Designing a minibinder against a YqcC-like domain protein

The landmark of this site is a tryptophan. Around it sit phenylalanine, methionine and arginine, so a binder side chain arriving there meets aromatic surface, grease and positive charge all at once. The target is a YqcC-like domain-containing protein from Gammaproteobacteria, and the binder is a three-helix minibinder of 63 residues. Everything here, structures and outcomes alike, is computed by structure prediction; nothing has been measured.

Target sequence: MMHQQVAVLLSQIEIELKNLQLWSVVPPSAEALASQAPFCCDTMPLEHWLQFIFIPRMGALVEGRLPLPVSIAVCPIAEEAFAPVTEEKLKLINRIADLDQLLSGKRIQQSARC
Starting binder sequence: QKRKKIKRFFKRVYKRLKKDYGKEEAESIFRKIGKSAREFNPGMSDEEWEDYKDLFEEIIKEQ

Folding the sequences together gives this model.
């Protein structure tokens, strides 16, 4: 049940990234993907981290029915990375916060919901 | 240089959390963010993890 809910949220995050024209057809370099920094914040924008690291890793856990992370708080990072959080960005932020809440039981969202 | 750029980004994250949630709750949230970062980078060495843990604690102490 939780794995299916995560799959839905991952798909919705992909849709919102596409709606914002943040979904890339060109992947980051192998060097950028090998970053040891939190959220690869030294080598790529957050939308690339979401598309090329976060979503694929979460998707693999869902497909393999493997344990999902329970210590997750991506929404505050997204709110800073996508600041200012305009109305058009709220759908993306909401889906990320939904995923945080599903996995960790806690919603840490400073932007207004729509 | 990398460390300075990274610190600047997370300092902004922490300042917003502290403004909205107060010092103690913001510290708890901020440390959870660090754990999230580690969880999604299983290749992060113990040395790199200790360095980023120290960076997060520096931000908390300075702010």
């Amino acid at each position: 049940m939780m794995h299916q809910q995560v799959a839905v949220l991952l798909s919705q995050i992909e849709i919102e990234l596409k709606n914002l024209q943040l979904w890339s057809v060109v992947p980051p370099s192998a060097e950028a993907l090998a970053s040891q920094a939190p959220f690869c914040c030294d080598t790529m924008p957050l939308e690339h981290w979401l598309q090329f690291i976060f979503i694929p890793r979460m998707g693999a856990l869902v497909e393999g029915r493997l344990p999902l992370p329970v210590s997750i708080a991506v929404c505050p990072i997204a709110e800073e990375a996508f600041a200012p959080v305009t109305e058009e960005k709220l759908k993306l932020i909401n889906r990320i916060a939904d995923l945080d809440q599903l996995l960790s039981g806690k919603r840490i969202q400073q932007s207004a919901r729509c | 240089q990398k460390r300075k750029k990274i610190k600047r980004f997370f300092k902004r994250v922490y300042k917003r959390l502290k403004k909205d949630y107060g010092k103690e709750e913001a510290e708890s949230i901020f440390r959870k963010i660090g754990k999230s970062a580690r969880e999604f980078n299983p290749g992060m060495s113990d040395e790199e993890w200790e360095d980023y843990k120290d960076l997060f604690e520096e931000i908390i102490k300075e702010q």

The tryptophan is target W49. In the starting model, binder F40 on helix 2 covers it, along with target F54, R57, M58, P69 and I72. Helix 1 of the binder lies along a mixed stretch: greasy target I77 and P76 beside acidic E79 and E80. Helix 3 adds a few contacts to target Q36, A37 and P38. Each design below carries mutations made together on the running best, so guess the outcome before reading on.

The first design carries R16K, I33P, K35P and F56E. In the start, binder R16 forms a salt bridge with target E80 and touches E79, while its backbone hydrogen-bonds to Q110. Binder I33 lies against target F39, P76 and I77; K35 and F56 only graze S71 and P38. This design is far inferior by the score, and the start remains the running best. The model finds no settled placement, so there are no new contacts to read. The likeliest reason is the pair of prolines inside helix 2, since proline disrupts a helix.

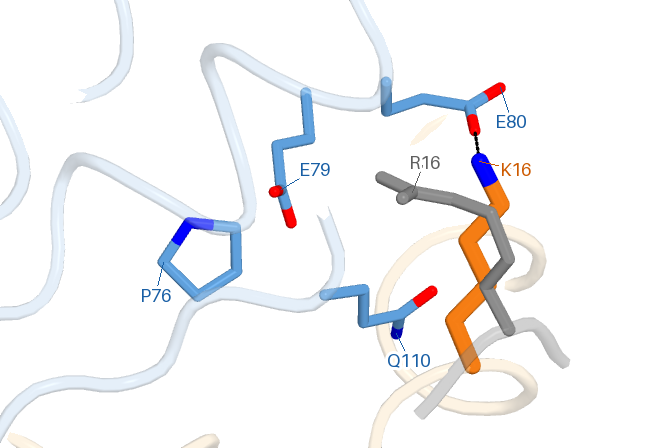
R16K, with the old side chain in gray, the new one in orange and target residues P76, E79, E80 and Q110 in blue. Dashes in these pictures mark polar contacts in a single prediction; the text goes by what most predictions agree on, which may be fewer bonds.

Next come D20S, S36T, F40Q and Y52H. Binder D20 hydrogen-bonds to target Q110, S36 hydrogen-bonds to the backbone of S71 and A73, F40 covers the W49 patch, and Y52 touches Q36, A37 and P38. The design comes out ahead in the prediction, and all four mutations carry forward into the new running best. S20 keeps its bond to Q110, and H52 still meets A37 and P38. Q40 keeps W49 and F54 and gains a hydrogen bond to R57. T36 holds the A73 backbone while also touching F39 and I72; its extra methyl may help, though the four mutations are not separated.

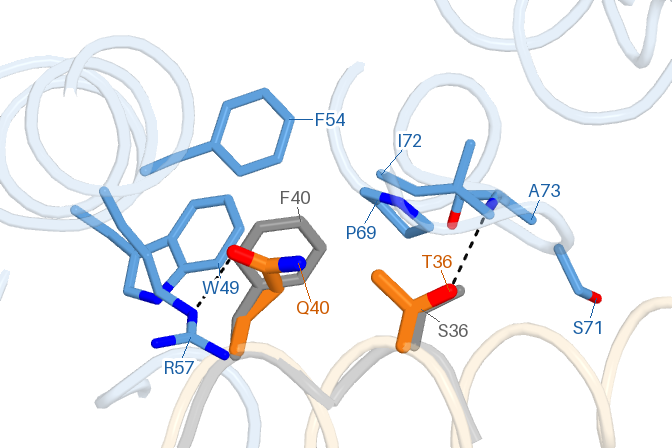
F40Q and S36T beside target residues W49, F54, R57, P69, S71, I72 and A73.

On that background, K2R, I6T, Q40F and Q63N are tried. Binder K2 pairs with target D42, I6 rests on A37 and C41, Q40 is as just described, and Q63 has no steady contact. The prediction puts this design behind, and the running best stays. F40 regains R57 and M58 as neighbors but gives up the hydrogen bond. R2 touches D42 without a salt bridge, and T6 keeps only C41. Swapping greasy isoleucine for smaller, more polar threonine is a plausible cost, but not an isolated one.

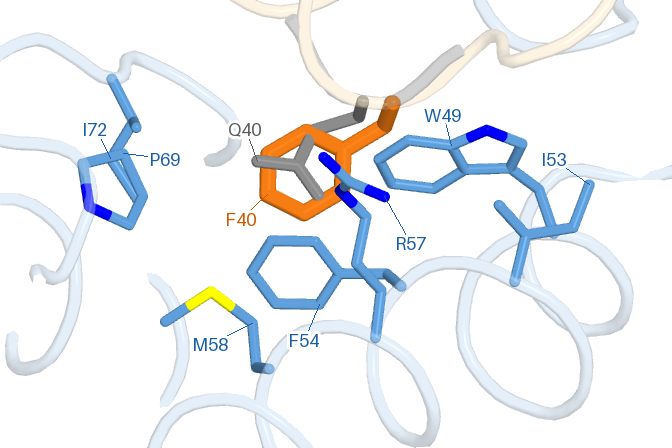
Q40F beside target residues W49, I53, F54, R57, M58, P69 and I72.

The following design combines F9K, I33L, A37N and E39D. Binder F9 covers target I77, E80 and A81; I33 touches F39, P76 and I77; A37 sits on P38 and F39; the backbone of E39 hydrogen-bonds to R57. It is inferior by the score, so the running best is unchanged. K9 moves to target C41, L33 loses P76, and D39 keeps its backbone bond. N37 gains a hydrogen bond to the backbone of F39, yet it sets a polar group against greasy neighbors, which may cost more than the bond returns.

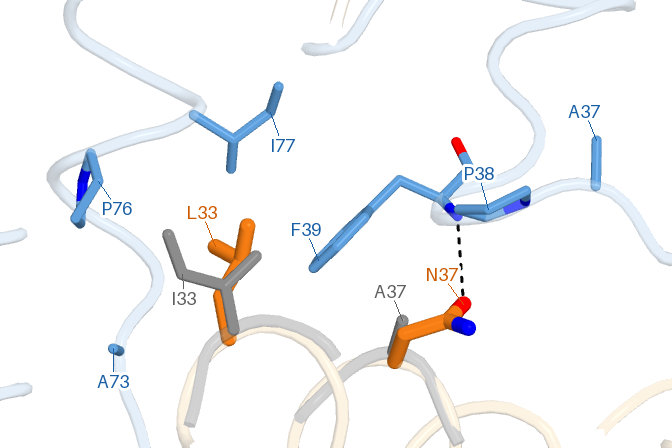
I33L and A37N beside target residues A37, P38, F39, A73, P76 and I77.

Now R16H, A37V, E39Y and Q40N. The old residues are the R16 salt bridge to target E80, A37 on P38 and F39, the E39 backbone bond to R57, and Q40 on W49 and F54 with its bond to R57. Together these mutations are predicted to be very harmful, and the running best stands. H16 keeps only a hydrogen bond to E80, V37 has the same neighbors as before, and Y39 turns to P69. N40 still touches W49 and F54 but loses R57, perhaps because its side chain is shorter.

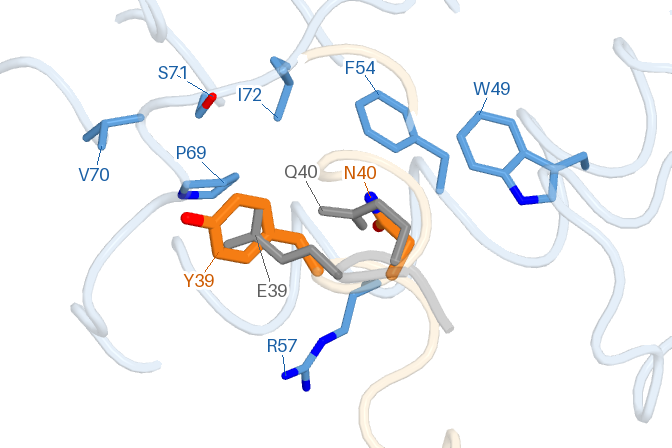
Q40N and E39Y beside target residues W49, F54, R57, P69, V70, S71 and I72.

F9I and T36S make a smaller package. Binder F9 lies on target I77, E80 and A81; T36 touches F39 and I72 and bonds to the A73 backbone. By the score this design is far inferior, and the running best is kept. I9 reaches only C41. S36 bonds to the backbone of both S71 and A73 but no longer touches F39, as expected when threonine's methyl is removed. The salt bridge between binder E25 and target K106 also disappears, so the blame stays shared.

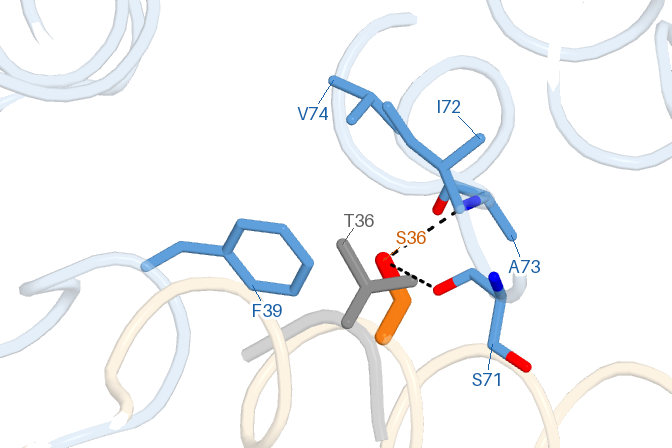
T36S beside target residues F39, S71, I72, A73 and V74.

V13R and E25K follow. Binder V13 touches target I77 and E80, and E25 forms a salt bridge with K106. The design falls far behind in the prediction; nothing is carried forward. R13 keeps both of its predecessor's neighbors, while K25 has no steady contact. Replacing an attraction to K106 with a like charge is a reasonable suspect, though V13R cannot be cleared.

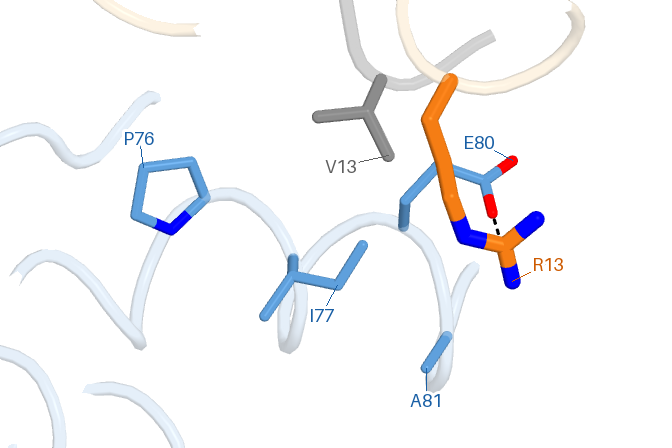
V13R beside target residues P76, I77, E80 and A81.

Another design joins Y21Q, T36I, S45Y and H52Y. Binder Y21 touches target I108 and Q110 and hydrogen-bonds to the Q109 backbone; T36 is as before; the backbone of S45 bonds to Q36; H52 touches A37 and P38. It is predicted to be harmful, and the running best holds. Q21 keeps only I108, Y45 retains the backbone bond, and Y52 regains Q36. I36 touches S71, I72 and A73 but, having no hydroxyl, cannot make the old hydrogen bond, which may be part of the loss.

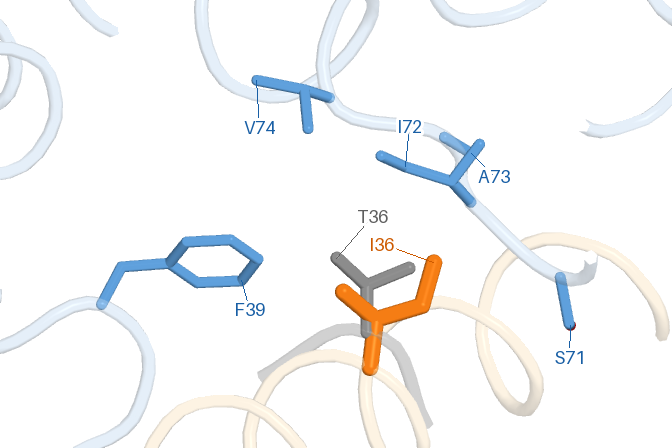
T36I beside target residues F39, S71, I72, A73 and V74.

T36I returns with L17N, E39K and P42E. Binder L17 rests on target P76, T36 has its usual contacts, the E39 backbone bonds to R57, and P42 touches R57. This design is inferior by a wide margin, and the running best remains. No stable arrangement emerges, so the contacts explain nothing directly. One candidate is L17N, which puts a polar amide where a greasy side chain met proline.

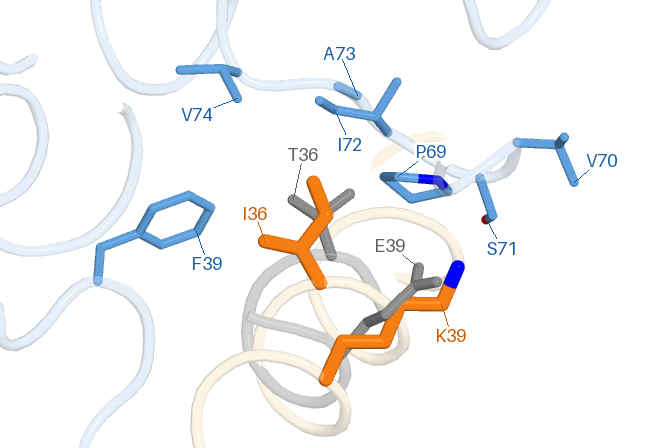
T36I and E39K beside target residues F39, P69, V70, S71, I72, A73 and V74.

At the start of helix 1, K2R and K5I are paired. Binder K2 touches and pairs with target D42, while K5 has no steady contact. The pair is predicted to be harmless, level with the running best, which stays. R2 now only grazes D42, and I5 makes faint contact with C41 and D42. This end of the helix probably contributes little, since losing the K2 salt bridge goes unpunished here.

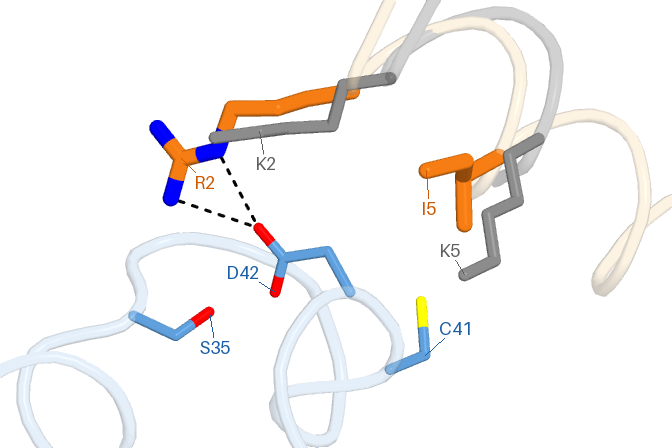
K2R and K5I beside target residues S35, C41 and D42.

I6L, L17I, Q40F and P42S come next. Binder I6 rests on target A37 and C41, L17 on P76, Q40 on W49 and F54 with its R57 bond, and P42 on R57. The score calls it even, so the running best is kept. L6 touches A37 and P38, I17 stays on P76, and S42 barely reaches R57. F40 spreads over W49, F54, R57, M58 and P69, and that greasy contact may offset the lost hydrogen bond.

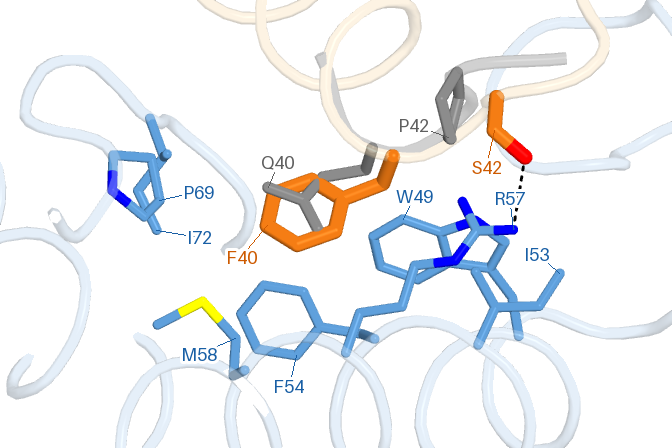
Q40F and P42S beside target residues W49, I53, F54, R57, M58, P69 and I72.

Y21K and G43N are the next pair. Binder Y21 touches target I108 and Q110 and bonds to the Q109 backbone; the backbone of G43 bonds to Q36. Neither ahead nor behind in the prediction, this design leaves the running best in place. K21 only brushes Q109 and Q110, while the N43 side chain bonds to the L33 backbone. The tyrosine's contacts may simply be worth little.

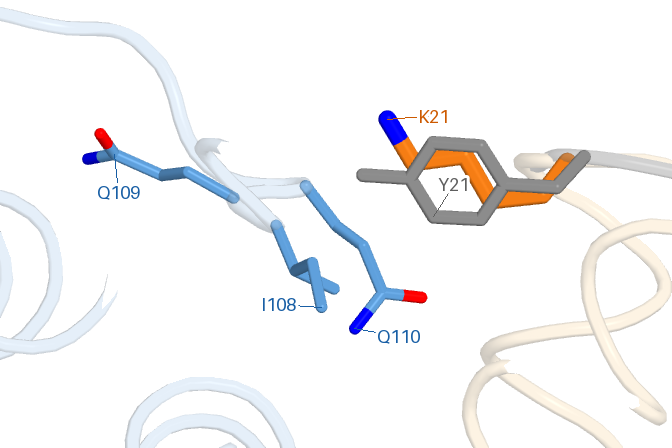
Y21K beside target residues I108, Q109 and Q110.

F10R is tried with R16Y. Binder F10 lies against target P38, F39 and I77, and R16 holds its salt bridge to E80. The design comes out far behind, and the running best is untouched. The predicted complex has no dependable pose. Placing a charged arginine against three greasy residues is a likely reason, although losing the R16 salt bridge could matter as well.

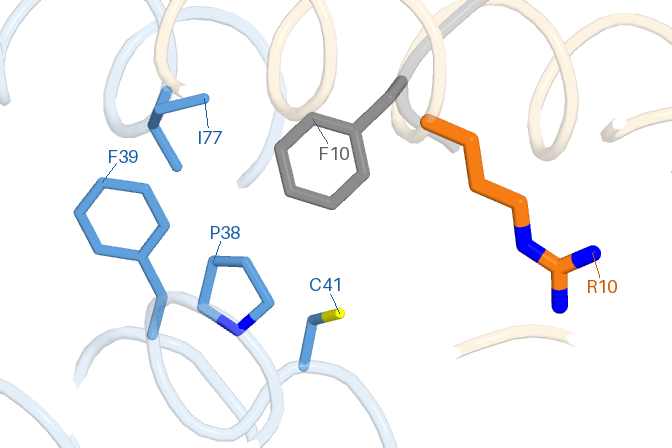
F10R beside target residues P38, F39, C41 and I77.

Y21E and K32R come together. Binder Y21 has the contacts already described, and K32 touches target S71, I72 and A73. They are predicted to be harmless, with no gain to carry forward. E21 has no steady contact. R32 touches A73 and hydrogen-bonds to S104 and the I72 backbone, so the positive charge at 32 survives with new partners.

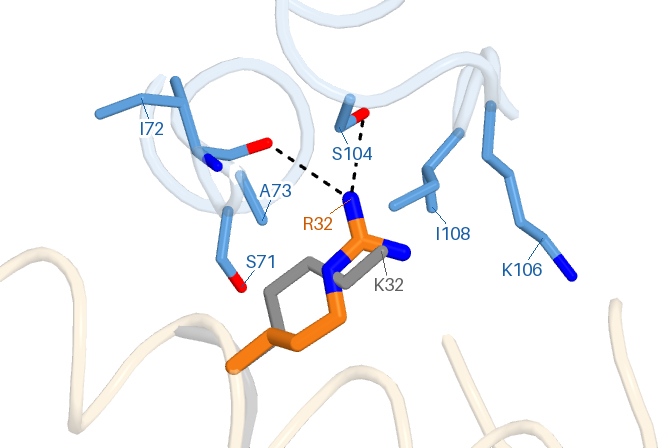
K32R beside target residues S71, I72, A73, S104, K106 and I108.

L17F and T36F enlarge two side chains on the binder. L17 rests on target P76; T36 touches F39 and I72 and bonds to the A73 backbone. The result is far inferior by the score, and the running best stays. F17 adds I108, and F36 touches F39, F54, P69, I72 and V74. More contact has not helped; F36 lacks the hydroxyl that bonded to A73, which may count here as with isoleucine.

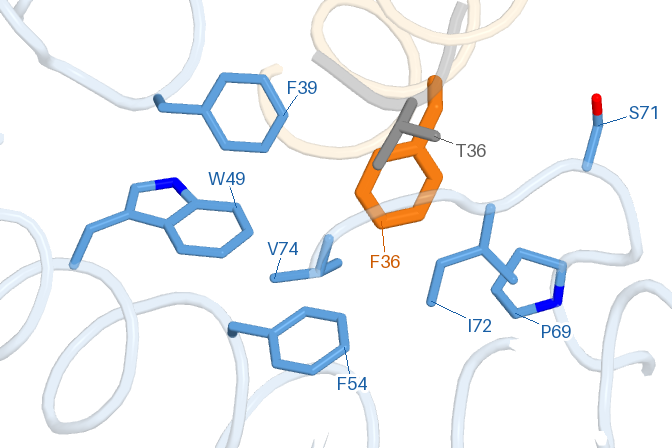
T36F beside target residues F39, W49, F54, P69, S71, I72 and V74.

F9K and E39D reappear, now with S20E and Q40F. Binder F9 covers target I77, E80 and A81, S20 bonds to Q110, the E39 backbone bonds to R57, and Q40 touches W49 and F54 and bonds to R57. The design is predicted to be harmless, and the running best is unchanged. K9 bonds to the C41 backbone, E20 touches Q110, D39 keeps its backbone bond, and F40 again spreads across the W49 patch. Since F9K and E39D are tolerated here, suspicion in their earlier outing shifts toward I33L and A37N.

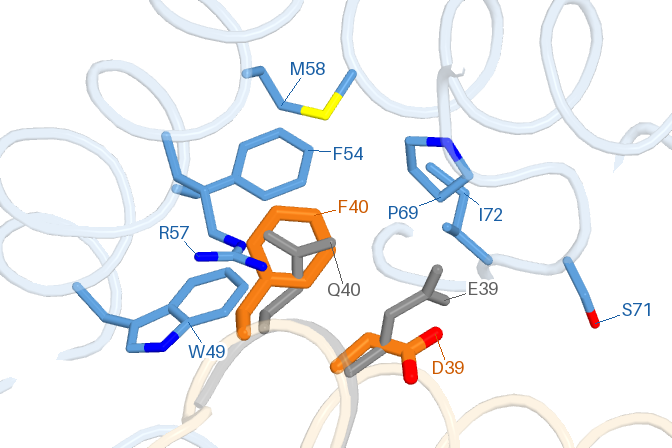
Q40F and E39D beside target residues W49, F54, R57, M58, P69, S71 and I72.

F10M is combined with G43N. Binder F10 lies against target P38, F39 and I77, and the G43 backbone bonds to Q36. This design is superior by the score, and both mutations enter the new running best. M10 touches only I77, and N43 just reaches Q36. Elsewhere, binder I6 gains P38 and F9 gains C41. Methionine keeps position 10 greasy, but the contacts do not really explain the gain.

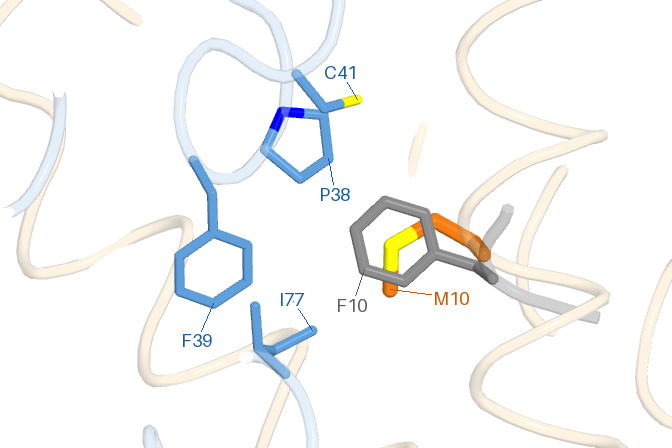
F10M beside target residues P38, F39, C41 and I77.

That running best is the overall best, predicted to be far superior to the start, with a confident modelled interface. It carries F10M, D20S, S36T, F40Q, G43N and Y52H.

Final binder sequence: QKRKKIKRFMKRVYKRLKKSYGKEEAESIFRKIGKTAREQNPNMSDEEWEDHKDLFEEIIKEQ

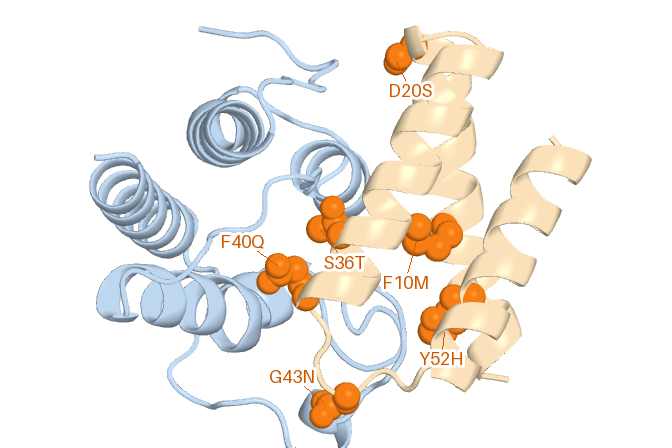
The whole final complex, with the target in pale blue, the binder in pale orange and the side chains that differ from the start as orange spheres.

What does this target want? On helix 1, the predictions favor a greasy residue at 6 (I or L), an uncharged greasy one at 10 (M, with F workable), and L or I at 17 against target P76. They favor keeping R16 opposite E80: K, H and Y there all appear in failing designs, though never alone. Position 9 is less clear, since K is tolerated once and I is not.

On helix 2, the clearest preference is threonine at 36. It offers a methyl and a hydroxyl together, and S, I and F all appear only in designs that fall behind it. Keep I33 greasy, A37 small, E25 acidic opposite K106, and proline out of the helix. Near W49, Q40 and F40 are both workable, one bonding to R57 and the other spreading over grease; shorter N40 appears only in a poor design. Positions 2, 21 and 43 look forgiving. Most of these lessons come from mutations made in groups, so treat them as predicted leanings to test one at a time.